A binder for this site must accommodate two kinds of chemistry side by side: an exposed patch of tyrosine, cysteine and proline that offers nonpolar surface, and a set of charged and polar groups that are costly to remove from water. The target is a glutaredoxin domain-containing protein from Mucoromycota, and the binder is a helical minibinder of 92 residues.

Target sequence: MAAKIESEVQALIADNGIVVFSKTYCPYCTQAKKYLKELGVWDKVVVVELDERDDGSQVQNYLLQFTKQRTVPNIFIAQKHIGGCSDLLGLDKKELSDLLAKL

Starting binder sequence: SNVPKHVSLQDLRNLAAEIRDLLSEIMRLARQGKVTPEQLAQAKHYAAVFEFYMVPVRKVSAKDRRGKRVLYRILAQLKSDLQDLLAEVRAQ

The predicted pose of the binder on its target:
């Protein structure tokens, strides 16, 4: 149900420093997770594995509506939509530092 | 979630062929202007994931039961995701 999905996604983003919407089989999700571990912020990360949820496609459709991004990984840091793996890896040093400081 | 207990190399090849057919159909529709930029990005994403897994699919031993079952599960999920995308494209 769309209202339940919206409420859950917004709560995850609001309540956690970093949220990674992911699929277990996706190597770009693995790469993003590895990078977050290297940054030393893994204790702030909540991962939502969409391929392990019965409503995963509904969550993905809401994320498309909300962010204009259907692909995984779909990453939020400090409530800001970062994007996918390339967007995360492409954050400049100051922008990344400023975001991580808010955690 | 319904991975056969005994997976053959032919089962993996059959799944791979199905995935290629799904990707080809989506790309055909994209050339006709029937796919949004977001849907095209998703299809390209699935194509990249497919090519990543075709490496171990080509290398897995017929005797490696666990390896074949793991690869089957992955390809089956990828096929399902592509079927969903194609259905979305056709419904718009």
């Amino acid at each position: 149900m769309a209202a339940k999905i919206e409420s859950e996604v917004q709560a995850l983003i609001a309540d956690n420093g970093i949220v990674v919407f992911s699929k277990t089989y996706c190597p770009y999700c693995t790469q993003a997770k590895k990078y977050l571990k290297e940054l030393g912020v893994w204790d702030k990360v909540v991962v939502v594995e969409l391929d392990e949820r019965d409503d995963g496609s509904q969550v993905q459709n809401y994320l498309l509506q909300f962010t204009k991004q259907r692909t995984v990984p779909n990453i939020f840091i400090a409530q800001k939509h970062i994007g996918g793996c390339s967007d995360l890896l492409g954050l400049d040093k100051k922008e990344l530092s400023d975001l991580l400081a808010k955690l | 979630s319904n991975v056969p207990k005994h997976v053959s190399l032919q089962d993996l090849r059959n799944l791979a062929a199905e995935i290629r057919d799904l990707l080809s159909e989506i790309m055909r529709l994209a050339r006709q202007g029937k796919v949004t930029p977001e849907q095209l990005a998703q299809a390209k994403h699935y194509a990249a994931v497919f090519e990543f897994y075709m490496v171990p699919v080509r290398k897995v031993s017929a005797k490696d039961r666990r390896g074949k079952r793991v690869l089957y599960r992955i390809l089956a999920q990828l096929k399902s995701d592509l079927q969903d995308l194609l259905a979305e494209v056709r419904a718009q």

All structures here are computed models, so every effect on binding is a prediction and not a measurement. Target residues are always labeled as such, and all others belong to the binder. In the starting design, helix 2 lies against target Y25, P27, Y28, R70 and T71, while helix 3 reaches target K23, Y25 and R70. Each candidate is built from and compared with the current lead, initially the starting design.

With Q42→D, predicted affinity rises sharply. The glutamine on helix 2 rests against the loop residues R70 and T71 of the target. Aspartate stays against target R70 and adds a salt bridge to it, while Y46 also comes to pack on that arginine. Pairing the positive charge with a short acidic side chain probably accounts for the gain, and the replacement is carried forward.

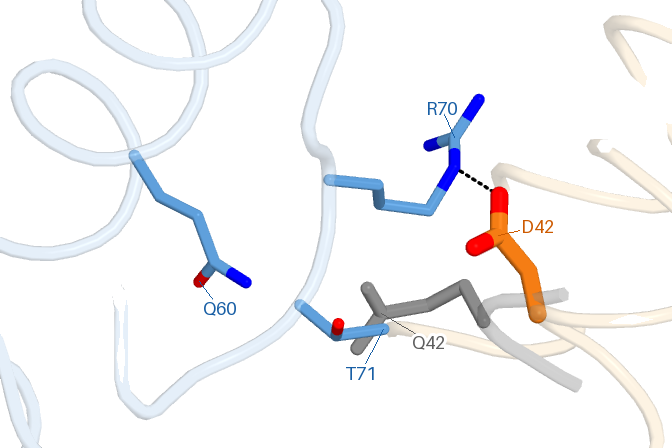
Q42→D beside target Q60, R70 and T71, with the old side chain in gray, the new one in orange and target residues in blue. These views use one predicted model apiece and draw its polar contacts as dashes; only those that persist from model to model count as bonds in the text.

E88→D, on helix 3, is favored by the calculation. Both acids form a salt bridge with target R70, and the only other change is that V49 loses contact with target P27. The shorter side chain may be less costly to hold in place, although the contacts do not establish this. The current lead now carries Q42→D + E88→D.

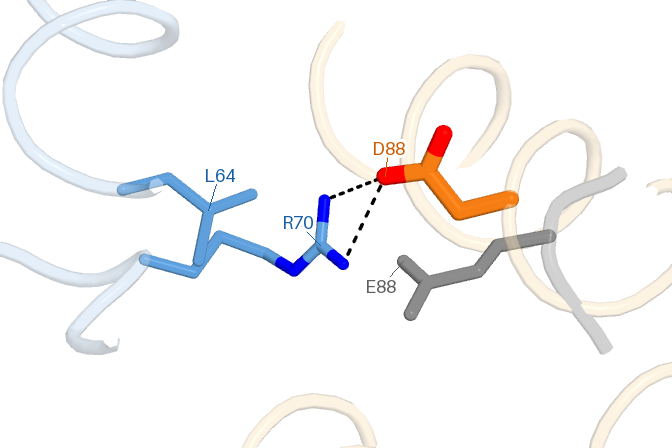
E88→D with target L64 and R70.

For Y46→E, predicted affinity is much lower. The tyrosine on helix 2 lies against target R70, whereas glutamate only grazes target T71, and D42 loses its salt bridge. A new hydrogen bond from H45 to the backbone of target V72 and packing of A48 on target Y28 do not compensate. The ring may help position the arginine for its acidic partners.

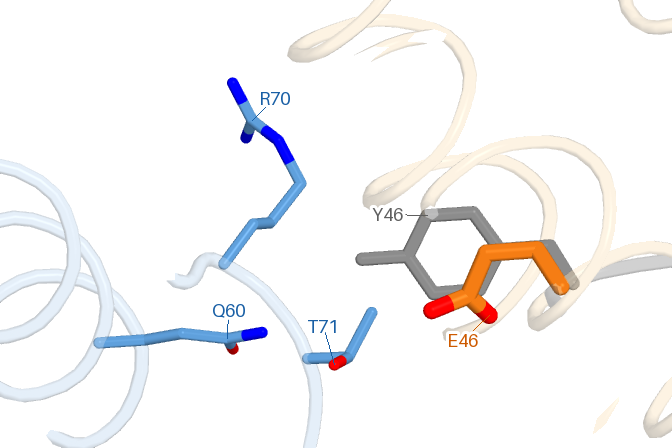
Y46→E near target Q60, R70 and T71.

The predicted effect of V49→T is strongly negative. Valine on helix 2 sits against target Y25 and Y28, but threonine makes only marginal contact with target P27 and Y28. Because the two side chains are nearly the same size, the likely cause is the exchange of a methyl for a hydroxyl against a nonpolar surface.

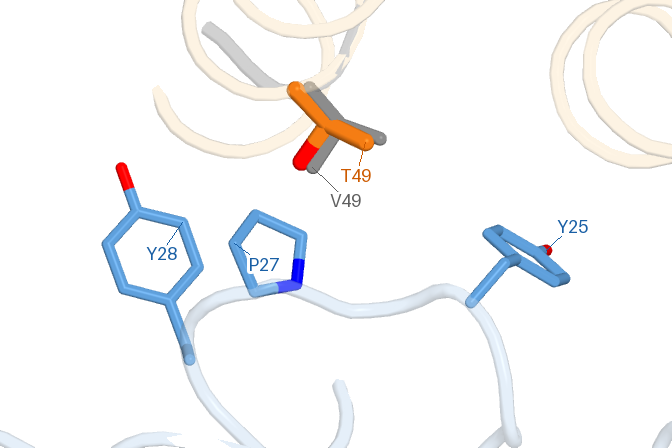
V49→T facing target Y25, P27 and Y28.

D88→Q is far inferior by the score. The salt bridge to target R70 becomes a hydrogen bond from a neutral amide, and D42 loses its own bridge to the same arginine. D81 gains a hydrogen bond to target Y25, but the broader loss of charge pairing appears to dominate.

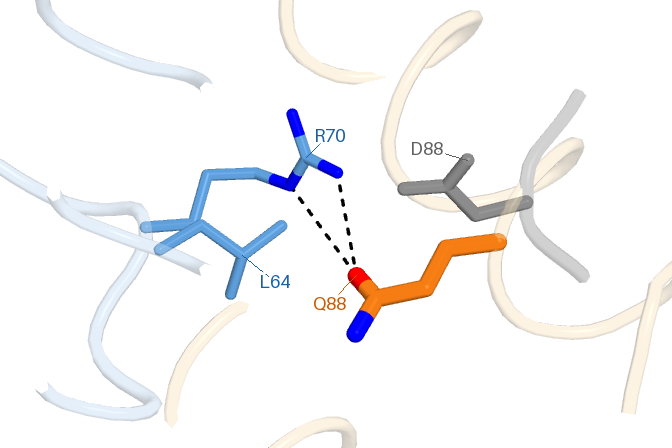
D88→Q alongside target L64 and R70.

D84→T leaves predicted affinity essentially unchanged. Either residue at this helix 3 position only brushes target R70, which suggests that an acid merely near the arginine contributes little. Added packing of A48 on target Y28 and of V49 on target P27 brings no clear benefit, and the current lead keeps D84.

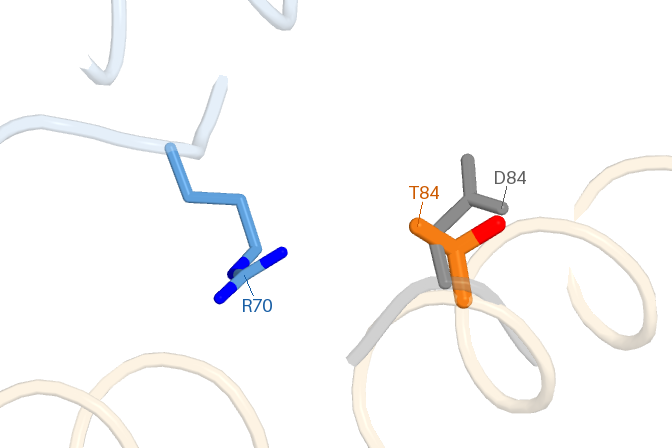
D84→T shown with target R70.

Predicted affinity falls steeply with V49→W. Valine fits against target Y25 and Y28, whereas the tryptophan candidate cannot be placed reliably on the target, so its contacts cannot be interpreted. One plausible reading is that the indole is too large for the space between helix 2 and these rings.

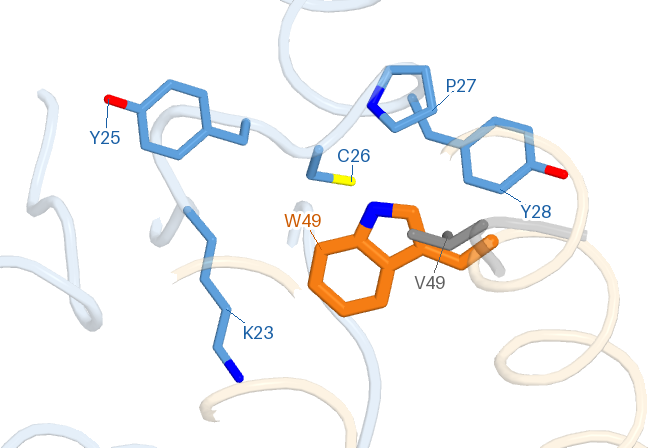
V49→W with target K23, Y25, C26, P27 and Y28.

The calculation strongly disfavors L85→K. Leucine on helix 3 provides a nonpolar surface for target R70, and with lysine the model finds no dependable binding arrangement. Repulsion between the added positive charge and the arginine is a reasonable inference, but there are no trustworthy contacts to confirm it.

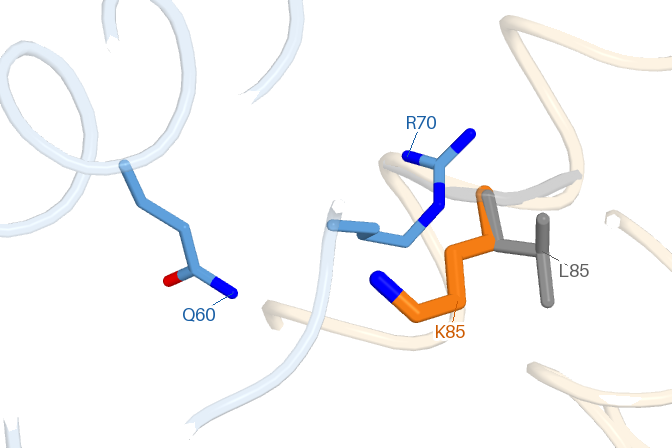
L85→K laid onto the earlier design's pose, with target Q60 and R70.

The predicted effect of R73→K is neutral. Arginine on helix 3 lies at the fringe of target T24 and D51, and lysine has no persistent partner on the target, while A48 gains packing on target Y28. Little seems to be at stake in this charge-preserving replacement at the periphery, and R73 is retained.

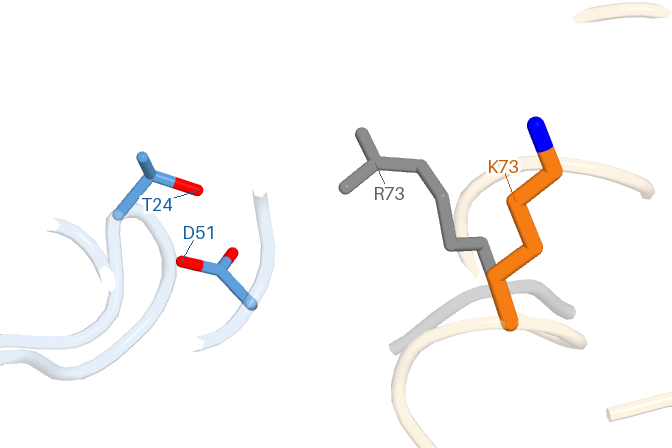
R73→K near target T24 and D51.

Y46→M gives a much lower predicted affinity. Methionine scarcely reaches target R70, against which tyrosine packs, and a hydrogen bond gained between H45 and the backbone of target V72 does not make up the difference. Together with the glutamate result, this suggests that the position benefits from a broad, flat ring, for which a flexible chain is a poor substitute.

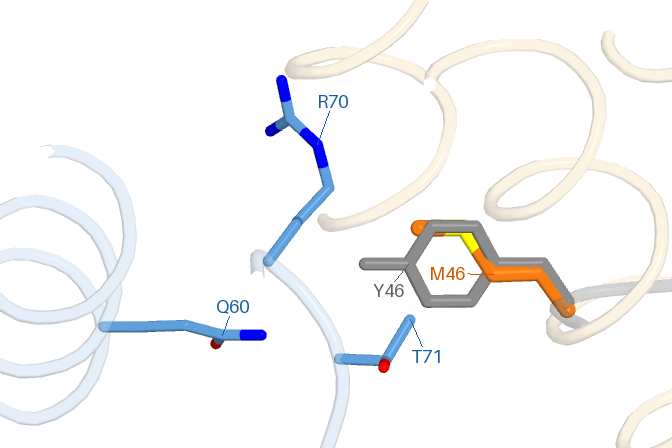
Y46→M beside target Q60, R70 and T71.

D88→W is about level with the current lead by the score. Tryptophan gives up the salt bridge and instead lies against target L64 and R70. Elsewhere, E38 meets target L64, H45 meets target V72 and A48 meets target Y28, while Y46 and L85 lose their packing on the arginine. New packing apparently offsets what is lost, so an acid is not the only workable residue here. D88 stays.

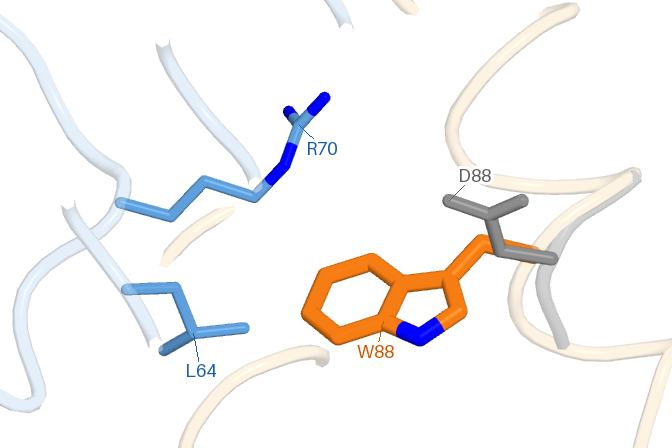
D88→W with target L64 and R70, the old binder laid onto the new pose.

With L85→D, predicted affinity falls by a wide margin. Aspartate replaces the leucine's packing with a salt bridge to target R70, and D81 gains a hydrogen bond to target Y25, but Y46 no longer rests on the arginine. With D42 and D88 already pairing that charge, another carboxylate may cost more in desolvation and mutual repulsion than it returns.

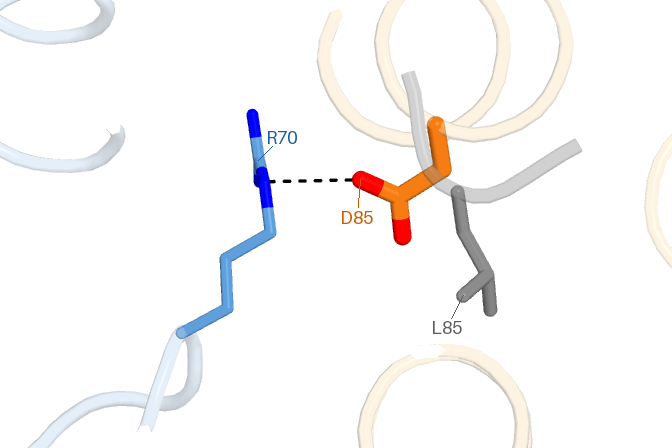
L85→D next to target R70.

L85→Y is also heavily disfavored by the calculation. Like leucine, tyrosine packs against target R70, but D42 loses both its packing and its salt bridge there. Contacts gained by V49 with target P27, D81 with target Y25 and D88 with target R70 are not enough. The larger ring probably disturbs the arrangement of side chains around the arginine.

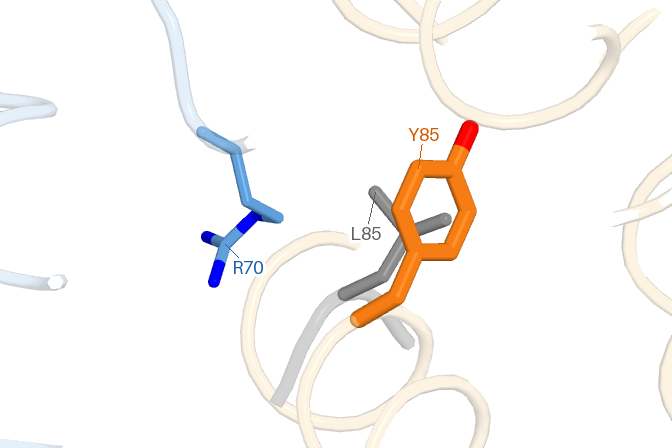
L85→Y and target R70.

Predicted affinity is far lower for I74→W. Isoleucine and tryptophan both lie against target Y25 from helix 3, and nothing else changes, so the contacts do not explain the result. The bulkier side chain may simply fit the tyrosine less well.

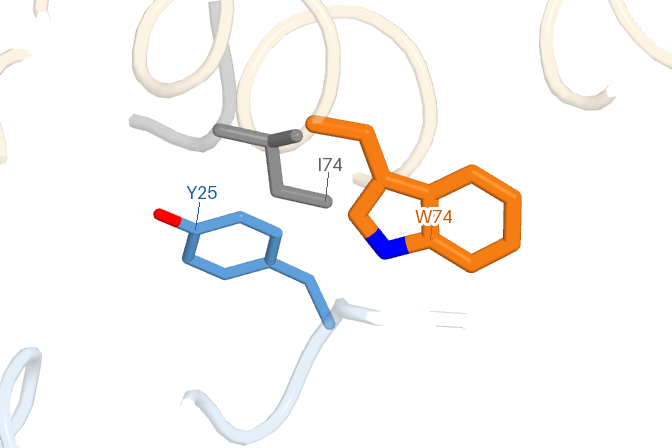
I74→W beside target Y25.

D42→Y has a large negative predicted effect. Tyrosine forms hydrogen bonds to the backbone of target K68 and R70 and packs against target R70 and T71, but the salt bridge disappears and L85 loses its contact with the arginine. As the comparison with glutamine also suggests, charge seems to matter more at this position than additional neutral contacts.

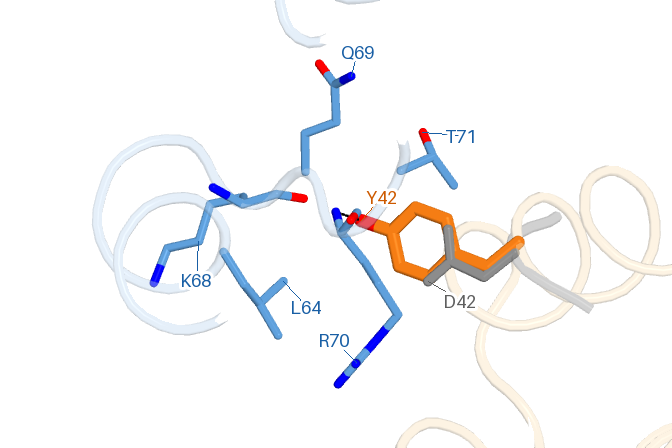
D42→Y with target L64, K68, Q69, R70 and T71.

For Y53→N, predicted affinity is higher. Asparagine on helix 2 preserves the hydrogen bond to the backbone of target Y25 while giving up the ring's packing on that residue. H45 gains a hydrogen bond to the backbone of target V72, A48 packs against target Y28, and V49 reaches target C26. The smaller residue may let helix 2 settle more closely. The current lead becomes Q42→D + Y53→N + E88→D.

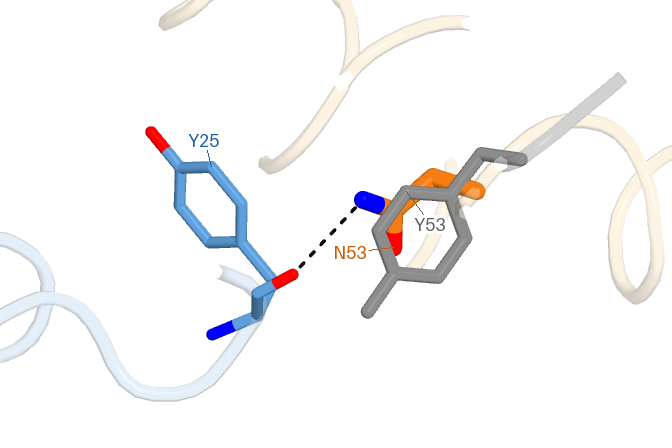
Y53→N next to target Y25.

By the score, I74→E is greatly inferior. Glutamate still lies against target Y25, and D81 gains a hydrogen bond to that tyrosine, but D42 and Y46 lose their packing on target T71 and H45 loses its bond to the backbone of target V72. A carboxylate is probably a poor substitute for hydrocarbon beside the ring, and the disturbance appears to extend to helix 2.

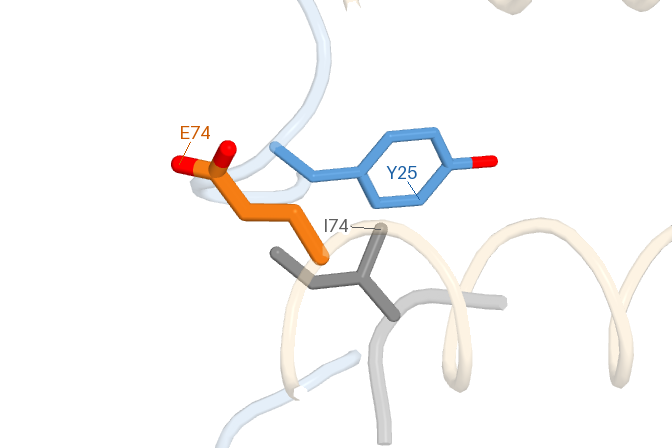
I74→E shown with target Y25.

Predicted affinity falls sharply with L78→K. Leucine on helix 3 rests against target Y25, whereas lysine maintains no contact with the target. Q77 also loses its hydrogen bond to the backbone of target D51, and D81 its hydrogen bond to target Q60. The leucine may therefore both cover the tyrosine and help keep its polar neighbors in position.

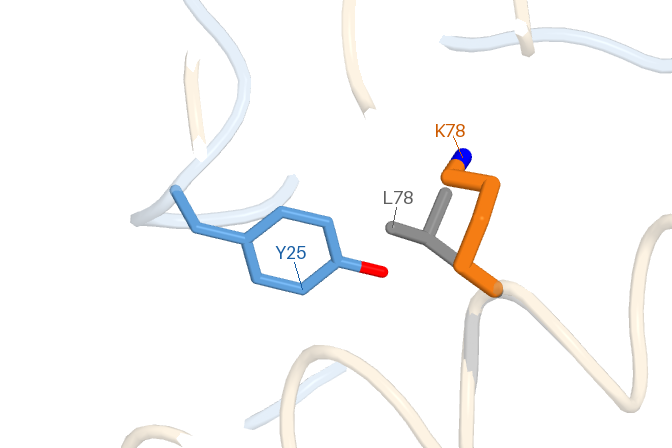
L78→K near target Y25.

The best design of the series is Q42→D + Y53→N + E88→D. Its predicted affinity is much higher than that of the starting design, and its interface is modeled with confidence.

Final binder sequence: SNVPKHVSLQDLRNLAAEIRDLLSEIMRLARQGKVTPEQLADAKHYAAVFEFNMVPVRKVSAKDRRGKRVLYRILAQLKSDLQDLLADVRAQ

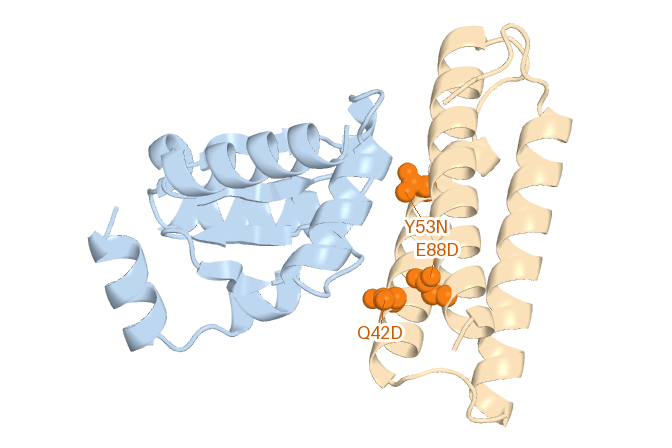
The whole final complex, with the target in pale blue, the binder in pale orange and the side chains that differ from the start as orange spheres.

The predictions favor a binder organized around target R70 and target Y25. At the arginine, they favor a combination of charge and packing: aspartates at 42 and 88 for salt bridges, a tyrosine ring at 46 and leucine at 85. Position 88 also tolerates tryptophan, though not glutamine. Around target Y25 and the adjoining C26, P27 and Y28 of the target, they favor aliphatic side chains of moderate size at 49, 74 and 78, with a compact asparagine at 53 to bond to the backbone.

In the final model, H45, A48 and F52 add packing along helix 2, Q77 engages target Y25 and D51, and D81 pairs with target K23, although no candidate tests these positions. Positions 73 and 84 are indifferent to the single replacement tried at each. The calculations argue against polar or charged residues at the aliphatic positions, large rings at 49, 74 or 85, and removal of either the ring at 46 or the charge at 42. An added salt bridge or hydrogen bond does not by itself raise predicted affinity when it comes at the expense of these features.